Researcher: The target is anhydro-N-acetylmuramic acid kinase from Eubacteriales: MEKIIQTPRLTLRPIRETDFETTYAYTGDLEGTRYMVFLPHKTPDEARKFLRAAAREWAKPHPGYFEFAVLLQGQHIGGVALTLCEEDGTSELGWILRRDHWGKGYATEAAQALVGFAREIGIQKLIAHCDHRNTGSYRVMEHLGMTLEKTGVRPYQEAGAPVAEYQYALTL

The starting nanobody is: EVQLVESGGGLVQAGGSLGLSCSASGLTDGVNPTGWYRQAPGKQREFVARISSSDRTIYADTVKGRFTISRDNAKNTVYLQMNSLKPEDTAVYYCSSVRPLYTAYWGQGTLVTVSS

Folding the sequences together gives this model.
């Protein structure tokens, strides 16, 4: 599948293996990924395997996962994704941007475009998760019109201390 | 549909060994990062071990040297070999995997009881 989405400032296109250098710049960033469950990527091989899997998913007639490269004036600044969950028409949004592009509304703009894409493909409900401490992330969810649905436990690598996880939802 | 199913739990005497499996279905090509977590009665869930897509492993300090996480890519299965078991290892063991970057999946858990 080939899908390109234009927003006022951004172009979203299928992520591809040739995006390795710019992808690893944000997936390997320790500080920028502090609230992500299975990041940072500690080796280039982890980032390459992610890109291979994402690109193979795009090549399917019916992808179950859509990872978009987020481009600002042709510059790859992050990713935004929709992951399909078949059981109840629910799907999950996720995003990550390079830290030097935070605080400018780009995550909200990119995620809003995926809300539109989710509607086009018949998704009935969107969810998103974040660490309860990640105020930037759940403010994006709120700007999308999502509301807090439940609190759970985040599967982090932390000895002795649980971390609360927020789940936000939006009915389409 | 993505499902994670743990197996291999049971009752074992202190000093014994037990192997756990986490089988994933509905995940696409490649190897997703997968971790083991445990929750003892009345306690909060805690990290045990993790294996990355490149087979890099990390262990909680309390299990280092006793537990080994490994992967069989052909079977899309992650294993936790638990040796030198102690009563403190008694817990429900959960696996969790990520469909790239953002979505975490959890299994329903398998009970491990270590008797003294």
């Amino acid at each position: 599948m080939e899908k390109i989405i234009q927003t006022p400032r951004l172009t979203l296109r299928p992520i591809r293996e040739t995006d390795f250098e710019t992808t690893y710049a944000y997936t390997g960033d320790l500080e920028g990924t502090r609230y992500m469950v299975f990041l940072p990527h500690k080796t280039p091989d982890e980032a390459r395997k992610f890109l291979r899997a994402a690109a193979r998913e795009w090549a399917k007639p019916h992808p179950g996962y859509f990872e978009f490269a987020v481009l600002l004036q042709g510059q790859h600044i992050g990713g935004v994704a929709l992951t399909l969950c078949e059981e109840d028409g629910t799907s999950e949004l996720g995003w990550i941007l390079r830290r030097d592009h935070w605080g400018k509304g780009y995550a909200t703009e990119a995620a809003q475009a995926l809300v539109g894409f989710a509607r086009e493909i018949g998704i009935q409900k969107l969810i998103a998760h974040c660490d309860h401490r990640n105020t930037g992330s759940y403010r994006v969810m709120e700007h999308l019109g999502m509301t807090l649905e439940k609190t759970g436990v985040r599967p982090y690598q932390e000895a002795g201390a649980p971390v609360a996880e927020y789940q936000y939802a939006l009915t389409l | 549909e993505v499902q994670l199913v743990e197996s291999g739990g049971g009752l074992v005497q202190a000093g014994g060994s037990l192997g756990l499996s986490c089988s994933a279905s509905g995940l696409t090509d490649g190897v997703n990062p997968t971790g083991w977590y445990r929750q003892a009665p009345g306690k909060q869930r805690e990290f045990v071990a993790r294996i990355s897509s490149s087979d890099r492993t990390i262990y909680a300090d309390t299990v280092k040297g006793r537990f080994t996480i490994s992967r069989d890519n052909a079977k899309n299965t992650v294993y936790l070999q638990m040796n030198s078991l102690k009563p403190e290892d008694t817990a429900v063991y959960y696996c969790s995997s990520v469909r790239p970057l953002y979505t975490a999946y959890w299994g329903q858990g398998t009970l491990v009881t270590v008797s003294s």

Modeller: All structures and binding effects here are computed rather than measured.

Researcher: What does Leu101Asp do in the binder's CDR3?

Modeller: Leu101 rests against target Leu39 and Phe50. The mutation is predicted to impair binding severely, and no reliable pose emerges. Burying a charge against these hydrophobic residues is probably too costly.

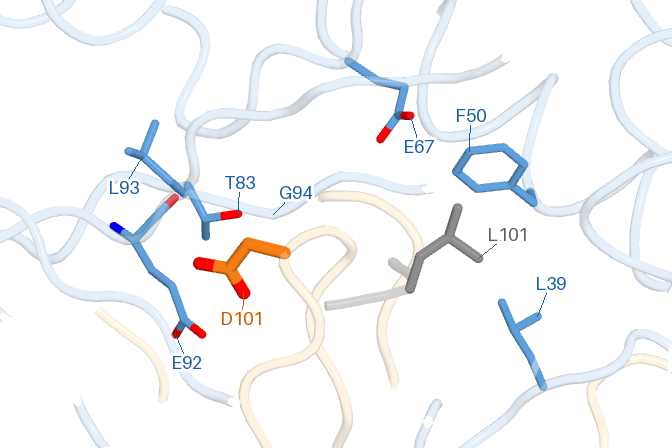
Leu101Asp is overlaid on the earlier pose near target Leu39 and Phe50, with the old side chain gray, the new one orange and target residues blue. Here and below, any dashes link polar atoms that lie close in one sampled model; the description keeps to bonds found in a majority of the models.

Researcher: And Ser54Arg, in CDR2?

Modeller: Ser54 hydrogen-bonds to target Asp45. Arginine is computed to be strongly unfavorable, again leaving the pose uncertain. Despite the acidic neighbors, it may be too large here.

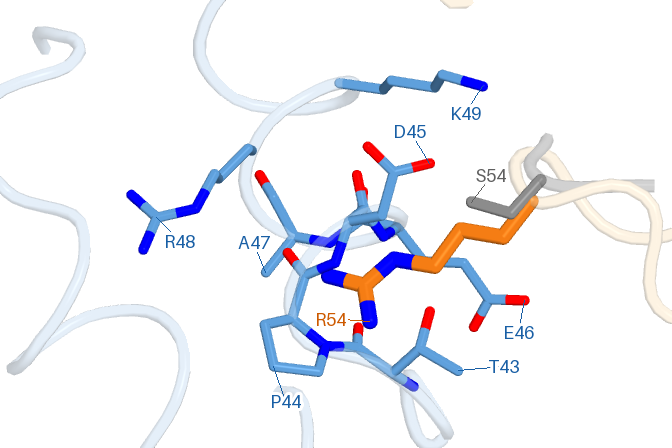
Ser54Arg is overlaid on the earlier pose near target Asp45 and Glu46.

Researcher: What about Ser54Asn, replacing that same partner of target Asp45?

Modeller: It is predicted to be harmful. Asparagine bonds to target Thr43 and touches Glu46, but binder Ser52 and Arg50 each lose a hydrogen bond. Even modest extra bulk seems to disturb this loop.

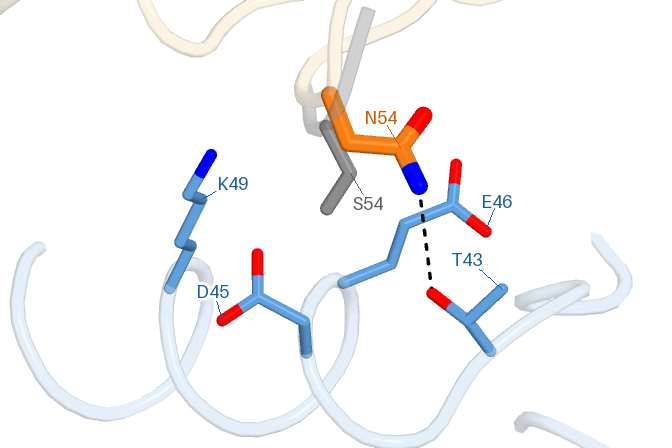
Ser54Asn is shown with target Thr43, Asp45 and Glu46.

Researcher: How does Pro100Asn fare in CDR3?

Modeller: Pro100 contacts target Phe50 and Tyr65, and its backbone bonds to the latter. The mutation is predicted to improve binding greatly, making this variant the incumbent, the design to build on. Asparagine stays against target Tyr65 and hydrogen-bonds to Thr83, though binder Tyr37 loses its bond to target Pro155. The new polar contact or a freer backbone could explain the gain.

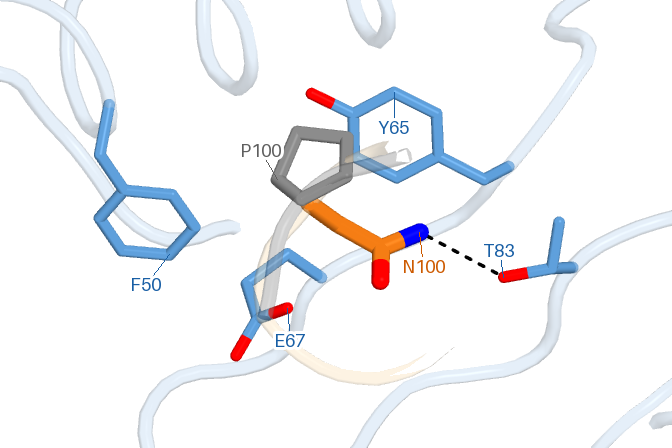
Pro100Asn is shown with target Phe50, Tyr65 and Thr83.

Researcher: What happens with Ser54Lys/Ile58Lys/Arg99Asn?

Modeller: In CDR2, Ser54 bonds to target Asp45, and Ile58 grazes target Gln157 and Glu158. CDR3's Arg99 forms a salt bridge with target Glu57. The combination is predicted to be very harmful. The pose shifts, and neither Lys54 nor Asn99 holds a lasting contact. Losing two polar attachments probably matters, but their effects cannot be separated.

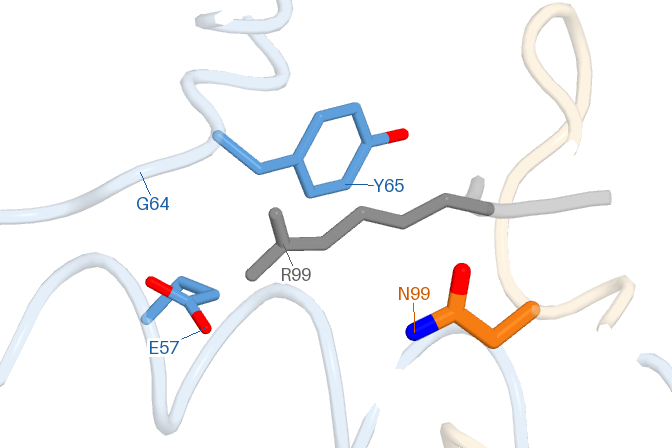
Arg99Asn is shown with target Glu57, Gly64 and Tyr65.

Researcher: And Arg56Asn/Val98Phe/Asn100Trp?

Modeller: CDR2's Arg56 pairs with target Glu46, while in CDR3, Val98 touches target Phe38 and Asn100 bonds to target Thr83. This variant is computed to be highly unfavorable. Phe98 keeps valine's partner and Trp100 spreads across the target helix around Ala53, but Asn56 disengages. The added packing apparently cannot replace the lost salt bridge and hydrogen bonds.

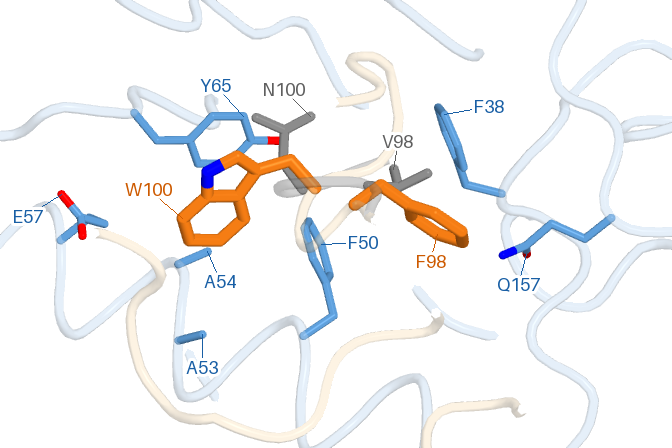
Asn100Trp and Val98Phe are shown with target Phe38, Phe50, Ala53 and Tyr65.

Researcher: What does Thr103Asn do?

Modeller: Thr103, in CDR3, hydrogen-bonds to Thr83 and Glu92 on the target's strands. The swap is predicted to be harmless but offers no gain, so the incumbent stays. Asparagine keeps both bonds, which likely explains the tolerance.

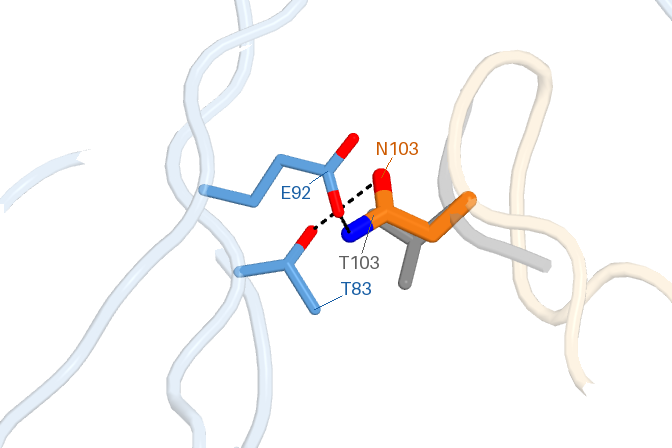
Thr103Asn is shown with target Thr83 and Glu92.

Researcher: How about Asn100Leu/Leu101Met/Tyr102Trp?

Modeller: Asn100 bonds to target Thr83, and Leu101 meets target Leu39 and Phe50. Tyr102 nestles among target Met36, Ala81, Gly94, Trp95 and Ile96, bonding to Glu67. Together the mutations are predicted to impair binding. All three replacements make hydrophobic contacts, and tryptophan still bonds to target Glu67, but leucine cannot bond to Thr83. That loss, or crowding, may be responsible.

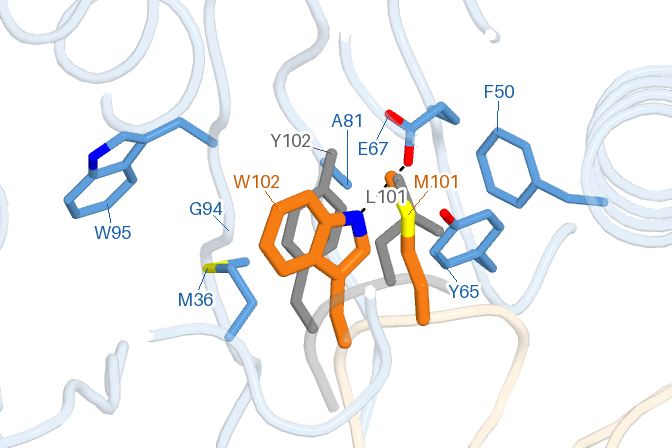
Tyr102Trp and Leu101Met are shown with target Met36, Phe50, Glu67 and Trp95.

Researcher: What comes of Thr28Asn/Thr34Tyr/Ile58Arg?

Modeller: All three original residues only brush the target: CDR1's threonines at target Glu57, Lys60 and Phe38, and the isoleucine at target Gln157 and Glu158. The result is computed to be neutral and is not kept. Asn28 gains a bond to target Tyr65, Tyr34 remains marginal and Arg58 finds no stable partner, suggesting these positions contribute little.

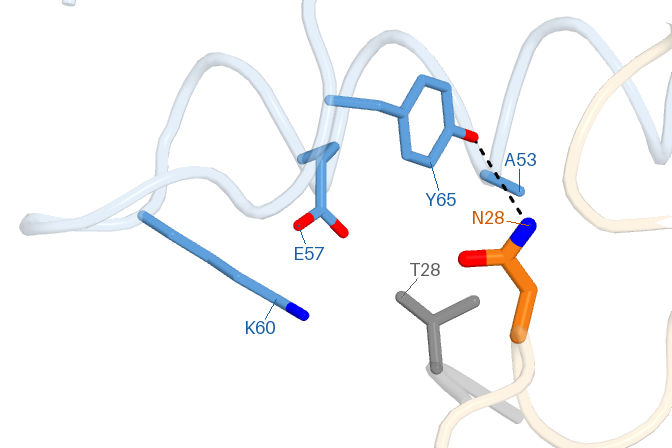
Thr28Asn is shown with target Ala53, Glu57 and Tyr65.

Researcher: And Arg50Leu/Ser53Asp/Ser96Ile?

Modeller: CDR2's Arg50 lies against target Phe38 and bonds to the backbone of Tyr156 and Gln157. Binder Ser53 bonds through its backbone to target Lys49, and CDR3's Ser96 grazes target Phe38. The set is predicted to impair binding sharply. Ile96 reaches target Pro155, but Leu50 loses arginine's bonds and Asp53 sits beside target Glu46. Repulsion between those acids plausibly contributes.

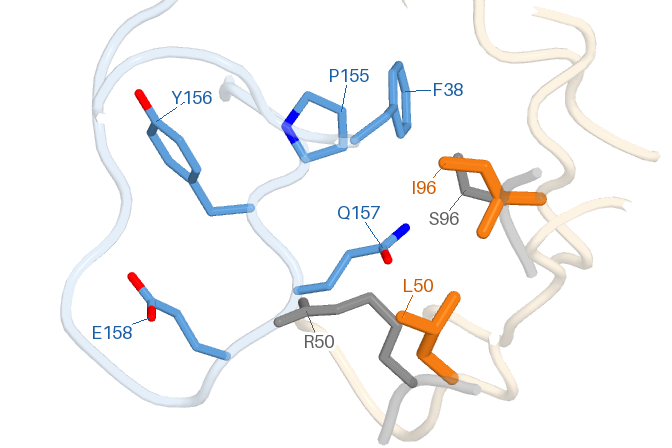
Arg50Leu and Ser96Ile are shown with target Phe38, Pro155 and Gln157.

Researcher: What about Val98Ala?

Modeller: Val98 leans on target Phe38. Trimming it is predicted to leave binding about the same, and the incumbent stands. Alanine still reaches that ring, so valine's extra bulk seems dispensable.

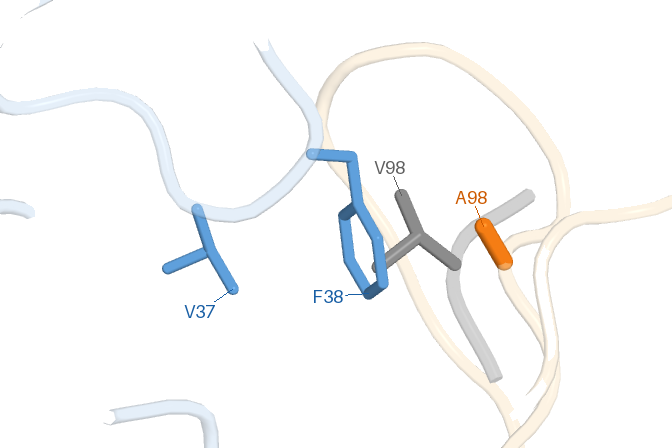
Val98Ala is shown with target Val37 and Phe38.

Researcher: How does Ser52Asn fare in CDR2?

Modeller: Ser52 hydrogen-bonds to target Glu46. Asparagine is computed to be unfavorable. It keeps that bond, but binder Ser54 loses hold of target Asp45 and Glu46, and binder Arg50 leaves target Phe38. The larger side chain may displace its neighbors.

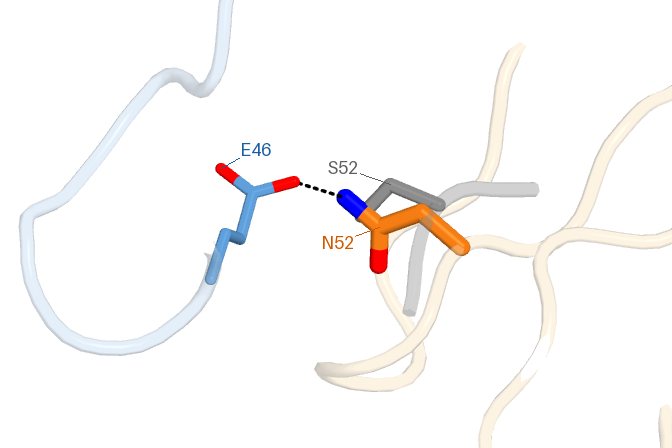
Ser52Asn is shown with target Glu46.

Researcher: What does Thr34Leu/Arg50Ser/Asn100Tyr do?

Modeller: Thr34 skims target Phe38, Arg50 holds the target loop around Gln157, and Asn100 bonds to target Thr83. The variant is predicted to be harmless, without displacing the incumbent. Ser50 still bonds to target Gln157. Tyr100 contacts target Phe50 and Tyr65 and bonds to Glu57, which loses its salt bridge to binder Arg99. Gains and losses may cancel.

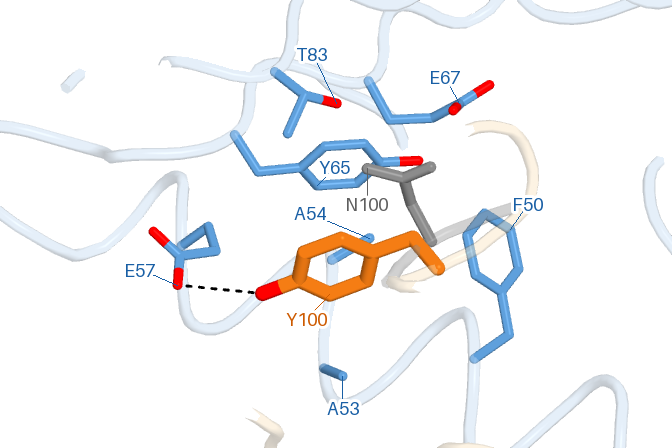
Asn100Tyr is shown with target Phe50, Glu57 and Tyr65.

Researcher: And Ser53Glu/Arg99Phe/Asn100Ala?

Modeller: The original residues engage target Lys49, Glu57 and Thr83, respectively. Replacing them is predicted to be harmful. Glu53 bonds to target His41 but approaches the like-charged Glu46. Phe99 and Ala100 both touch target Tyr65, giving up the salt bridge and hydrogen bond. Repulsion or either loss could account for the decline.

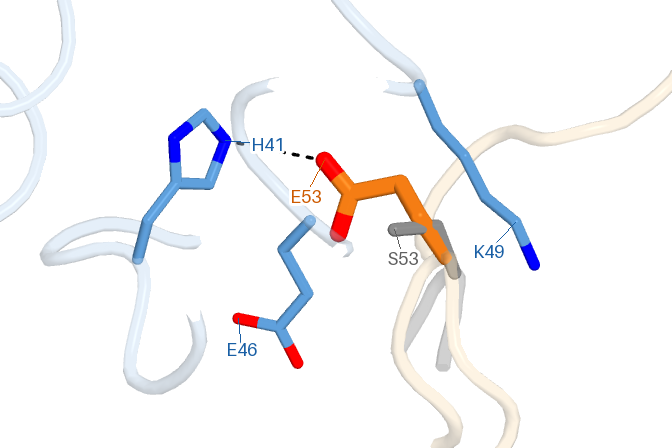
Ser53Glu is shown with target His41, Glu46 and Lys49.

Researcher: What happens with Thr28Val/Asn100Leu/Tyr105Phe?

Modeller: Thr28 brushes target Glu57 and Lys60, Asn100 bonds to target Thr83, and CDR3's Tyr105 grazes target Thr83 and Leu84. The combination is computed to be unfavorable. Val28 and Leu100 settle against the target helix, Phe105 has no lasting contact, and binder Arg99 loses its salt bridge. Trading polar contacts for hydrophobic ones again appears costly.

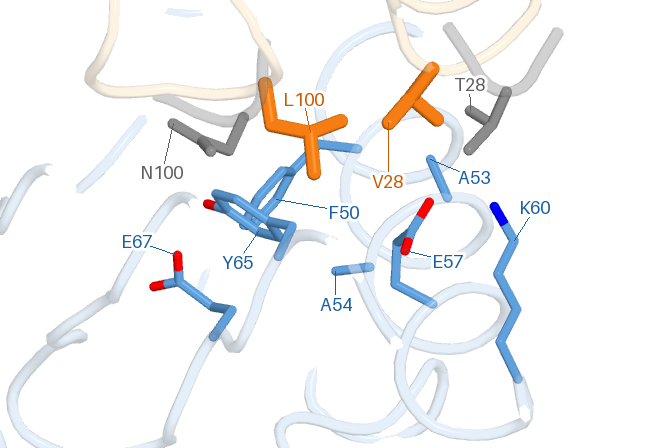
Asn100Leu and Thr28Val are shown with target Phe50, Ala53, Glu57 and Tyr65.

Researcher: How about Val31Asp/Arg50Ser/Ala104Val?

Modeller: CDR1's Val31 touches target Lys49, Arg50 contacts target Phe38, Tyr156 and Gln157, and CDR3's Ala104 has no stable partner. This variant is predicted to be helpful and becomes the incumbent. Asp31 forms a salt bridge with target Lys49, Ser50 bonds to the backbone of target Glu158, and Val104 reaches target Val37 and Pro155. Charge pairing and added packing are plausible causes, though no mutation is isolated.

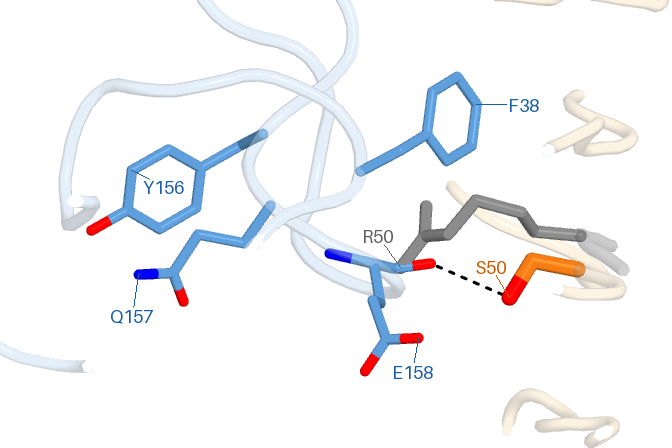
Arg50Ser is shown with target Phe38, Tyr156, Gln157 and Glu158.

Researcher: Which design is best overall?

Modeller: Val31Asp/Arg50Ser/Pro100Asn/Ala104Val, which has a confidently modelled interface and is predicted to improve binding greatly over the start: EVQLVESGGGLVQAGGSLGLSCSASGLTDGDNPTGWYRQAPGKQREFVASISSSDRTIYADTVKGRFTISRDNAKNTVYLQMNSLKPEDTAVYYCSSVRNLYTVYWGQGTLVTVSS

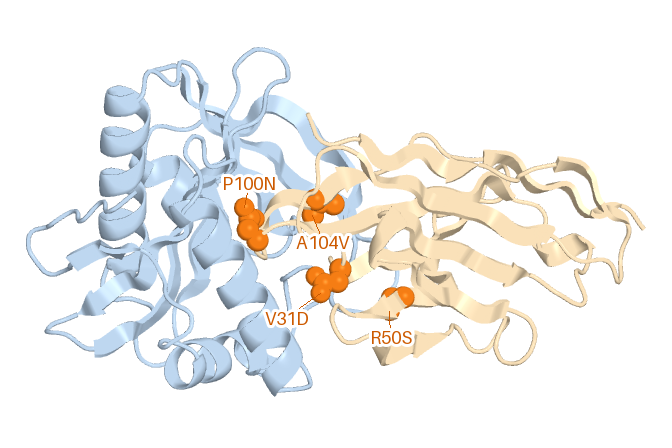
The final complex shows the target in pale blue and the binder in pale orange, with mutated side chains as orange spheres.

Researcher: What does this target want from a binder?

Modeller: The predictions favor a CDR3 that combines hydrophobic and polar contacts. Leu101 covers target Leu39 and Phe50, and Tyr102 sits by target Trp95 while bonding to Glu67. Asn100, the clearest single gain, bonds to target Thr83. Position 103 accepts threonine or asparagine, and position 98 valine or alanine.

Along the target helix, they favor small serines at binder positions 52 and 54, plus complementary charges: binder Asp31, Arg56 and Arg99 opposite target Lys49, Glu46 and Glu57. Support for those charges, and for Ser50 and Val104, comes only from combined mutations.

They disfavor an acid at binder position 101, larger residues at 52 or 54 and, less certainly, acids at 53 or exchanging Asn100's hydrogen bond for packing alone.